# A nanobody against the DUF5405 domain

A phenylalanine on a loop near the N-terminus marks this site on the target, a DUF5405 domain-containing protein from Enterobacterales. The site continues across neighbouring strands. Nothing here was measured: structures and outcomes alike are computed.

Target: MAKTFNWVFINNWFAIAKCDDSSFILADIRMDKETKVNNYPVRAVYSNKLTLIADITNLCVKRGVYLKTITTPSELMRESHHFNELSQQALFQLDN

Starting nanobody: QVQLQESGGGLVQPGGSLRLSCAASGSISGIYLMGWYRQAPGKQREPVAISDDDEGTAYAEPVKGRFTISRDNAQNKVYLQMNSLKPEDTAVYYCWLLPLDSPPGSWGQGTQVTVSS

Modelled complex:
């Protein structure tokens, strides 16, 4: 069953949503290969925006290293900054 | 309208265990998340453990490895097994659910957990 929340996508891997005034859901984006409908398995819930941003940044960097889209320390630094910015933009959209 | 009924709180010594239970009743078309928040005196209410409608779970860092959430979707119940309890786990624990179709979620009345020598 598809969830009807207002998901804000960080990228193709993760989405966030507001679950109340001060709590945020972090979920994976998992497409069902038969129906082509996305599911959003819960990964974490946060009451602290900085912790949310830090964790999203770390998760995205680790996945980039695993997938070999990040292969040098210079790329790591640049992508960390980028994922941090994406996380902040997503939070701004949830609050506004 | 959804009603949430918690049980299982109490007083326990450090290192002890408690199991919290929560049953949801009323008009329920579908539940995405069920779980537990807690609020210690003078602190903001914070998430503790959350279970989605499949196999997804999420835990706050201070409780990872000590607390286990489980969910009975057929009976709309959620449980929190709390092991290796510490004084800092002392709080009112609230059952919480979030419907599939829209926020906001619903809250229980809360159950007190006190961990003290």
């Amino acid at each position: 069953m598809a969830k009807t929340f207002n998901w804000v996508f960080i990228n193709n891997w993760f989405a966030i949503a507001k679950c109340d005034d001060s709590s945020f859901i972090l979920a994976d984006i998992r497409m069902d290969k038969e129906t082509k409908v996305n599911n959003y398995p819960v990964r974490a819930v946060y009451s602290n925006k900085l912790t949310l941003i830090a964790d999203i940044t770390n998760l995205c960097v680790k996945r980039g290293v695993y997938l070999k889209t990040i292969t040098t320390p210079s790329e790591l630094m640049r992508e960390s900054h980028h994922f941090n910015e994406l996380s902040q933009q997503a939070l701004f959209q949830l609050d506004n | 309208q959804v009603q949430l009924q918690e049980s299982g709180g109490g007083l326990v010594q450090p290192g002890g265990s408690l199991r919290l239970s929560c049953a949801a009743s009323g008009s329920i078309s579908g539940i995405y998340l069920m779980g537990w928040y807690r609020q210690a005196p003078g602190k903001q209410r914070e998430p503790v453990a959350i279970s989605d409608d499949d196999e997804g779970t999420a835990y706050a860092e201070p409780v990872k490895g000590r607390f286990t959430i489980s969910r009975d979707n057929a009976q709309n119940k959620v449980y929190l097994q709390m092991n290796s309890l510490k004084p800092e786990d002392t709080a009112v624990y609230y059952c919480w659910l979030l419907p599939l179709d829209s926020p906001p979620g619903s809250w229980g009345q809360g159950t007190q957990v006190t961990v003290s020598s």

Numbering is sequential along each chain, with no antibody scheme. Every swap is in the binder, and each step is compared with the working design, the best so far.

## The binder's loops and the target's strands

Step 1 combines p.Leu33Ile and p.Leu98Val, and the variant is predicted to bind far worse than the starting design. In CDR1, Leu33 lies against target Ile25, while Leu98 in CDR3 meets target Phe5. The variant has no reliable placement. Branching nearer the backbone may spoil the hydrophobic fit, but the swaps are not separated.

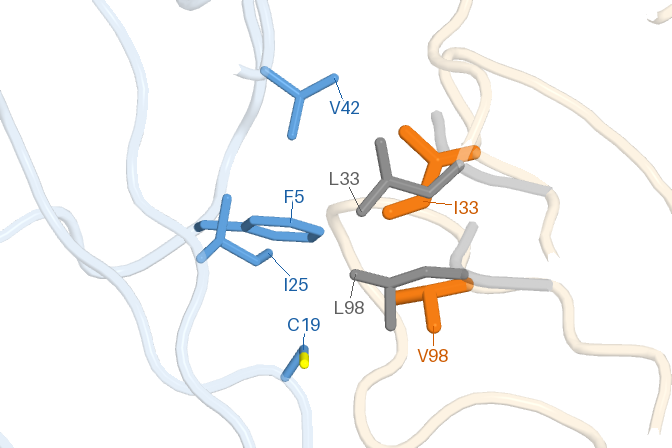
Swaps p.Leu33Ile and p.Leu98Val overlaid on the earlier pose near Phe5, Cys19, Ile25 and Val42, with old side chains gray, new ones orange and target residues blue. Here and below, any dashes link polar atoms that lie close in one sampled model; the discussion ignores those that don't recur across predictions.

Step 2 pairs p.Asp52Tyr with p.Gly56Phe in CDR2, a change expected to hurt binding. Asp52 rests against target Val42 and hydrogen-bonds to its backbone, while Gly56 grazes the same residue. The variant's position is uncertain; the rings may crowd this loop or sacrifice the hydrogen bond.

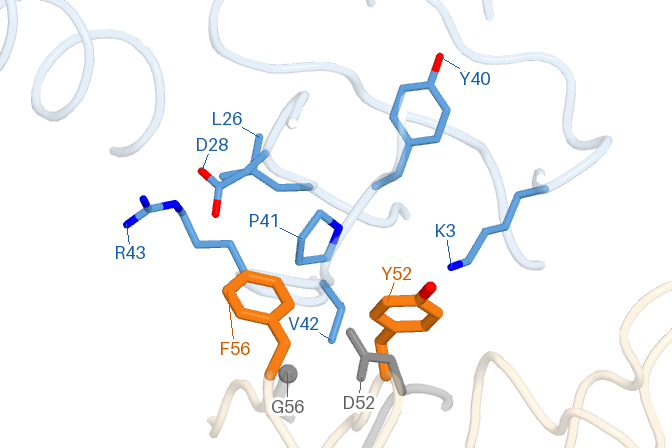
Swaps p.Asp52Tyr and p.Gly56Phe overlaid on the earlier pose near target Tyr40, Pro41, Val42 and Arg43.

In step 3, p.Ile50Val in CDR2 helps predicted binding. Valine keeps isoleucine's contact with target Val45 and adds Val42, while binder Pro103 gains target Cys19. The smaller hydrophobic side chain may let the surfaces settle together. Val50 enters the working design.

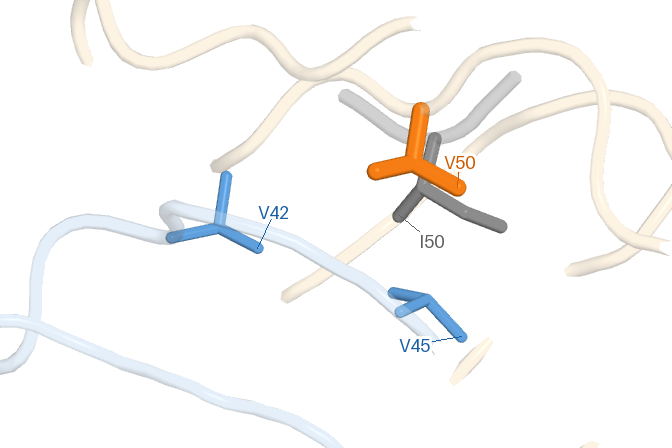
Swap p.Ile50Val beside target Val42 and Val45.

## CDR3 and the N-terminal loop

Step 4 assesses p.Leu98His, and modelled binding is much weaker. Leu98 here touches target Phe5, Cys19 and Ile25, and the histidine variant finds no dependable pose. A polar ring may suit this particular hydrophobic arrangement poorly.

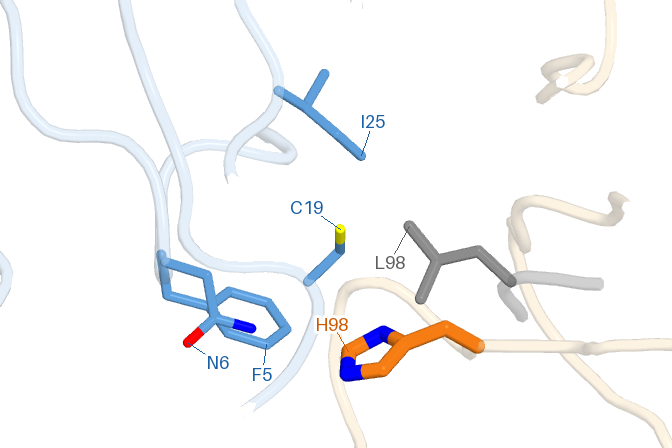
Swap p.Leu98His near target Phe5, Cys19 and Ile25.

Step 5 modifies CDR3 through p.Leu100Asp and p.Pro103Gly, and predicted affinity holds about steady. Asp100 gives up leucine's contact with target Met1 but still hydrogen-bonds to Thr4 through its backbone. Gly103 loses proline's contacts with target Phe5 and Cys19. Binder Asp101 loses its bond to target Thr4, while binder Trp107 gains target Asp21, perhaps compensating. Neither swap is kept.

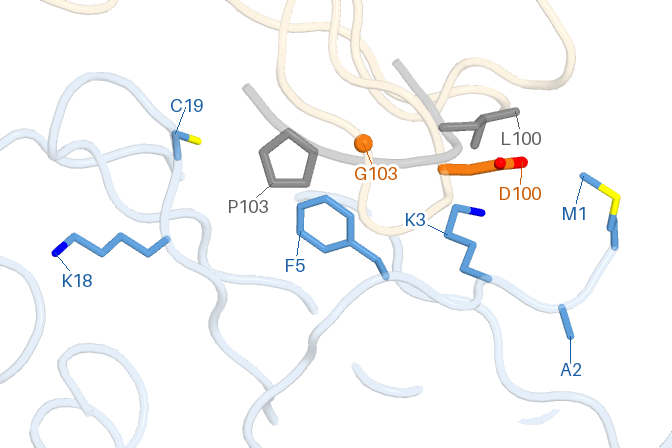
Swaps p.Leu100Asp and p.Pro103Gly near target Met1, Lys3, Phe5 and Cys19.

For p.Pro99Leu in step 6, the model expects binding to fall sharply. Pro99 only brushes target Phe5, and the variant cannot be placed reliably. So light a contact hardly explains the result; proline's rigid ring may instead shape CDR3.

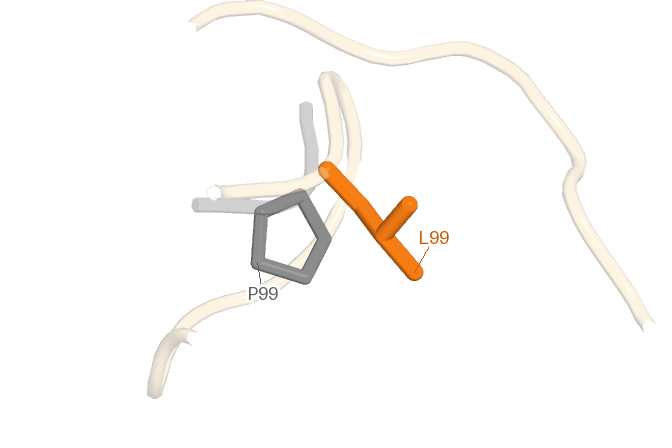
Swap p.Pro99Leu, with no target residue near enough to draw.

## Around Val42 and Phe5

Step 7 brings p.Leu33Ser and p.Gly56Lys, and the variant is predicted to bind far worse. Leu33 sits against target Ile25 and Val42, with Gly56 at the edge of Val42. No convincing complex emerges. Serine could leave hydrophobic surface uncovered, though the lysine may also contribute.

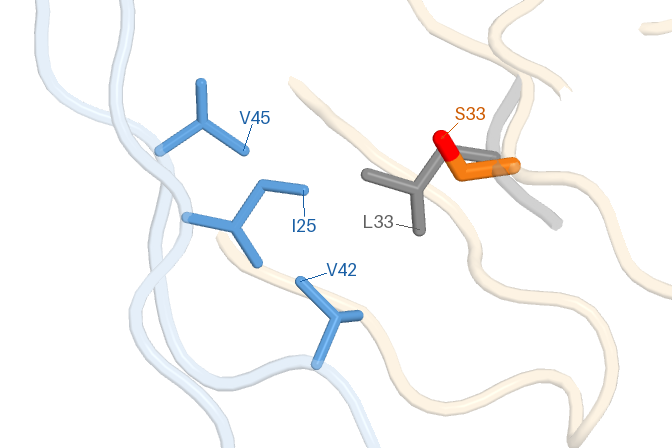
Swap p.Leu33Ser overlaid on the earlier pose near target Ile25, Val42 and Val45.

Step 8 joins p.Gly56Asn with p.Leu100Gln, which together help computed binding. Asn56 lightly touches target Pro41 as well as Val42. Gln100 keeps the contact with target Met1 without the backbone bond to Thr4, and binder Pro103 leaves target Cys19. These contacts do not explain the gain, and neither swap can be credited alone. Both are carried forward.

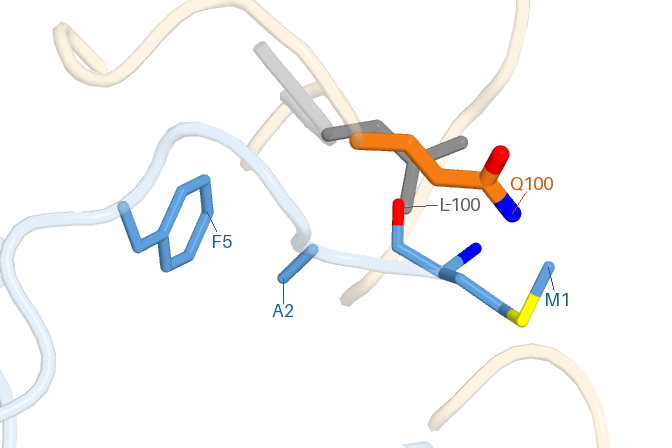
Swap p.Leu100Gln near target Met1, Ala2 and Phe5.

In step 9, p.Leu98His on this updated binder hinders predicted binding. Histidine meets target Phe5 as leucine does, but other contacts rearrange. Binder Leu33 trades target Val42 for Phe5, framework Pro47 trades target Tyr46 for Ser23, and binder Asn56 settles against target Pro41. The cost may lie in that adjustment.

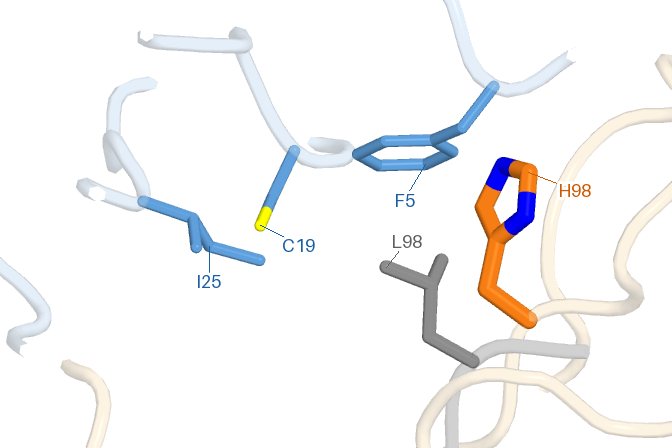
Swap p.Leu98His beside target Phe5, Cys19 and Ile25.

Step 10 assesses p.Tyr32Trp with p.Asp101Glu, and modelled binding is much weaker. In CDR1, Tyr32 contacts target Phe5, Trp7 and Tyr40 and hydrogen-bonds to the Tyr40 backbone. Tryptophan keeps Phe5 and Trp7 and adds Lys3 and Ile25, but loses Tyr40 and the bond. Glu101 preserves the backbone bond to target Thr4. The bulkier ring is the likelier cause, though it is not isolated.

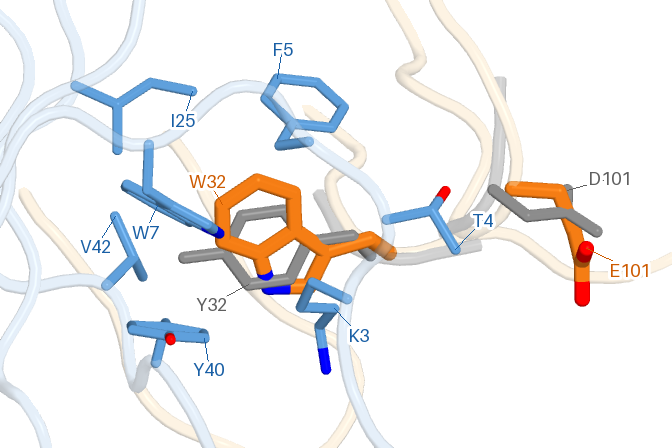
Swaps p.Tyr32Trp and p.Asp101Glu near target Thr4, Phe5, Trp7 and Tyr40.

## The Val45 strand and the surrounding loops

Step 11 modifies CDR2 through p.Val50Ile and p.Thr57Ala, and predicted affinity rises. The pose shifts, and the restored Ile50 reaches target Cys19 and Ile25 as well as Val45. Ala57, like threonine, merely skims target Val42 and Arg43. Binder Leu33 moves from target Ile25 to Phe5, and framework Tyr37 and Pro47 gain target Asp20 and Ser23, respectively. Binder Tyr32 loses target Trp7 and its bond to Tyr40.

Given step 3, the best size at position 50 seems to depend on the surrounding residues and pose. Both swaps join the working design.

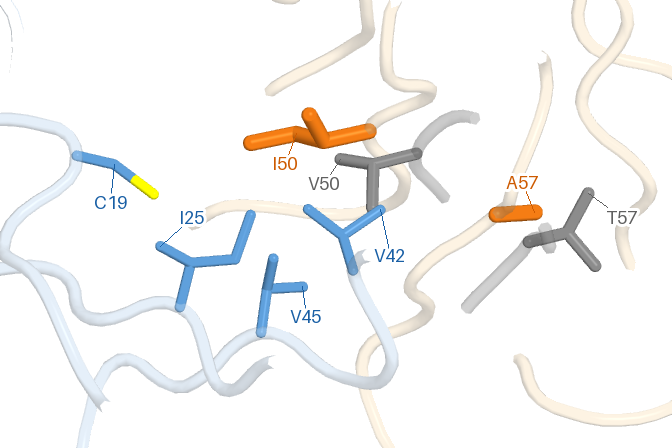
Swaps p.Val50Ile and p.Thr57Ala near target Cys19, Ile25, Val42 and Val45.

For p.Gly30Asn with p.Ser102Gly in step 12, the model expects binding to hold. Position 30 in CDR1 makes no lasting target contact with either residue. In CDR3, Gly102 gains a backbone hydrogen bond to target Thr4 that serine lacks, without evident benefit. The working design stands.

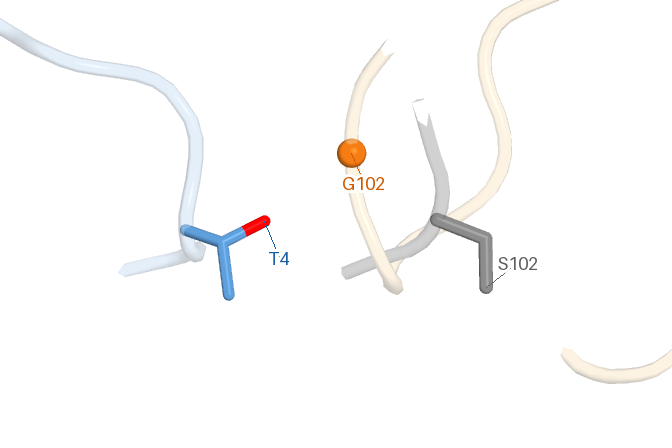
Swap p.Ser102Gly beside target Thr4.

Step 13 combines p.Tyr32Phe and p.Ile50Ser, and the variant is predicted to bind far worse, with no trustworthy pose. Tyr32 now touches target Phe5, which phenylalanine could plausibly also do. Serine, however, is too small and polar to cover target Cys19, Ile25 and Val45 as Ile50 does. That makes it the stronger suspect, although the tyrosine hydroxyl may matter too.

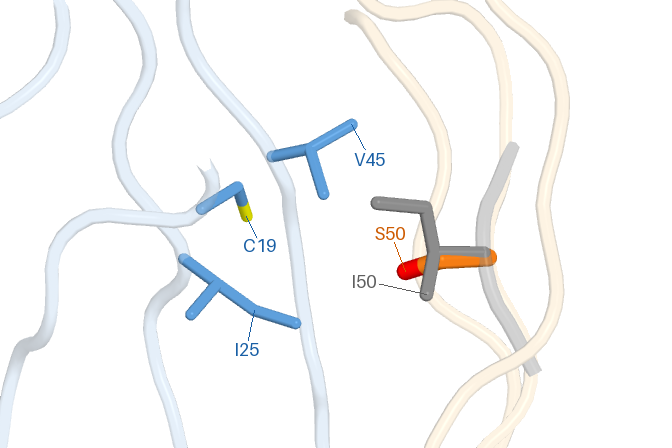
Swap p.Ile50Ser overlaid on the earlier pose near target Cys19, Ile25 and Val45.

## Where CDR2 and CDR3 meet the target

Step 14 pairs p.Ala58Gly with p.Asp101Ser, a change expected to hurt binding. Ala58 fits against target Val42, Arg43 and Ala44, whereas glycine only grazes that stretch and Val45. Ser101 brushes target Thr4, where Asp101 now has no stable contact. Losing alanine's methyl group may loosen the fit along the strand.

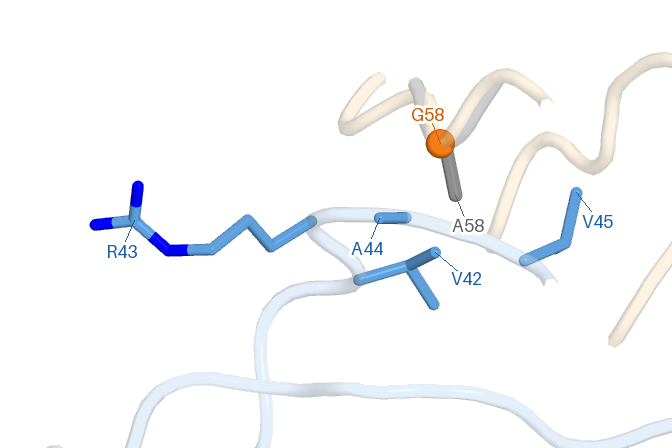
Swap p.Ala58Gly beside target Val42, Arg43, Ala44 and Val45.

In step 15, p.Ala57Val with p.Leu98Met greatly hinders predicted binding. Val57 remains marginal to target Val42 and Arg43, while Met98 keeps Phe5 and adds Cys19. Binder Tyr32 regains target Trp7 and the Tyr40 bond, and binder Leu33 returns from Phe5 to Ile25. Framework Tyr37 and Pro47 lose target Asp20 and Tyr46, respectively. Either swap may be undoing the arrangement reached in step 11.

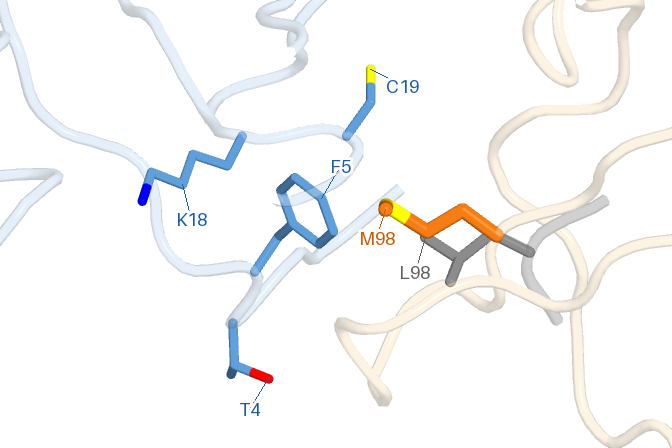
Swap p.Leu98Met near target Thr4, Phe5, Lys18 and Cys19.

Step 16 assesses p.Leu98His in the present background, and modelled binding is about as strong as the working design's. Both side chains lie against target Phe5. Alongside steps 4 and 9, this suggests that tolerance for histidine depends on the rest of the interface. Leu98 stays.

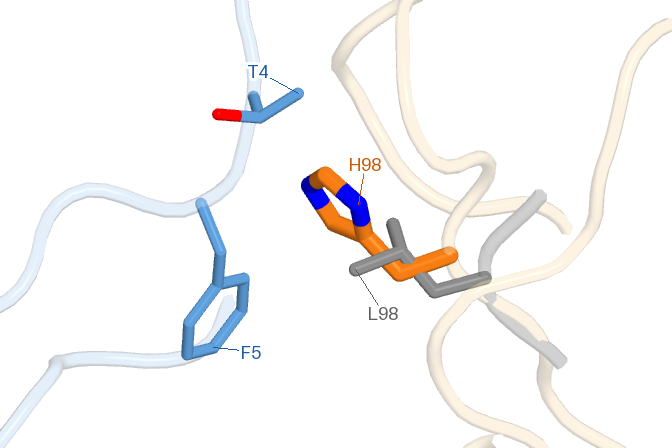
Swap p.Leu98His beside target Thr4 and Phe5.

Step 17 modifies CDR2 through p.Ala57Ser and p.Tyr59Asn, and predicted affinity falls steeply. Ser57 still skims target Val42 and Arg43, but Asn59 loses tyrosine's backbone-to-backbone hydrogen bond with Val45. Binder Ala58 loses target Val42 and Arg43, and binder Pro47 loses Tyr46, while Tyr32 recovers target Trp7 and the Tyr40 bond. Either swap may pull CDR2 away from the strand.

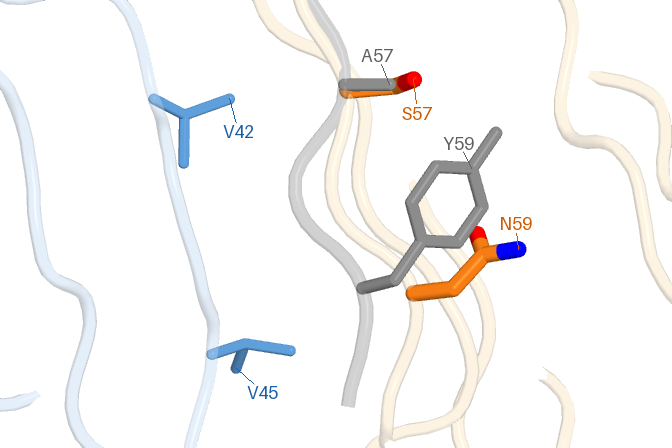
Swaps p.Tyr59Asn and p.Ala57Ser near target Val42 and Val45.

## The complex as a whole

The best design is the one from step 11, carrying p.Gly56Asn, p.Thr57Ala and p.Leu100Gln, with position 50 back at isoleucine. It is predicted to bind far better than the start, with a confidently modelled interface.

Final nanobody: QVQLQESGGGLVQPGGSLRLSCAASGSISGIYLMGWYRQAPGKQREPVAISDDDENAAYAEPVKGRFTISRDNAQNKVYLQMNSLKPEDTAVYYCWLLPQDSPPGSWGQGTQVTVSS

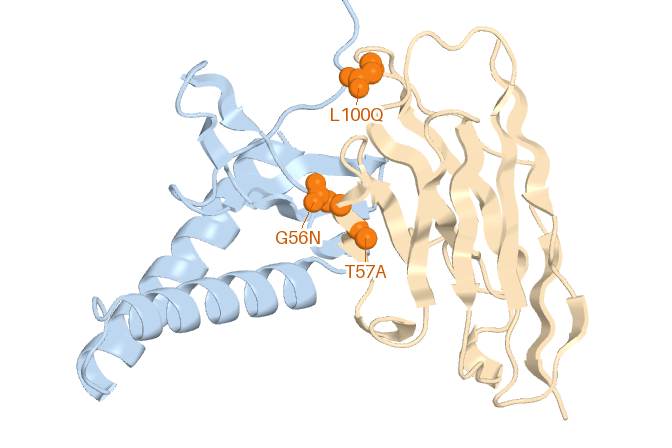
The final complex, with the target pale blue, the binder pale orange and side chains that differ from the start as orange spheres.

## What the target wants

The predictions favor hydrophobic cover for target Phe5, supplied by binder Tyr32, Leu33 and Leu98. They also favor a branched aliphatic residue at binder position 50. In the final pose, isoleucine there spans target Cys19, Ile25 and Val45, with binder Trp96 also against Cys19.

Along target Val42 to Val45, they favor the hydrogen bond from binder Asp52, small alanines at 57 and 58, and Tyr59 with its backbone pairing. Framework Tyr37 hydrogen-bonds to target Ser23, and Pro47 lies against Val45 to Ser47, though neither is varied. Binder position 100 accepts polar side chains. Binder Glu61 sits near the like-charged target Asp55, an untested liability.

The predictions argue against replacing binder Pro99 with leucine, and histidine at 98 never improves on leucine. On evidence from paired swaps only, they also disfavor serine at 33 or 50, tryptophan at 32, and aromatic rings at 52 and 56. Extra contacts alone are a poor guide, since several variants add them with no predicted gain.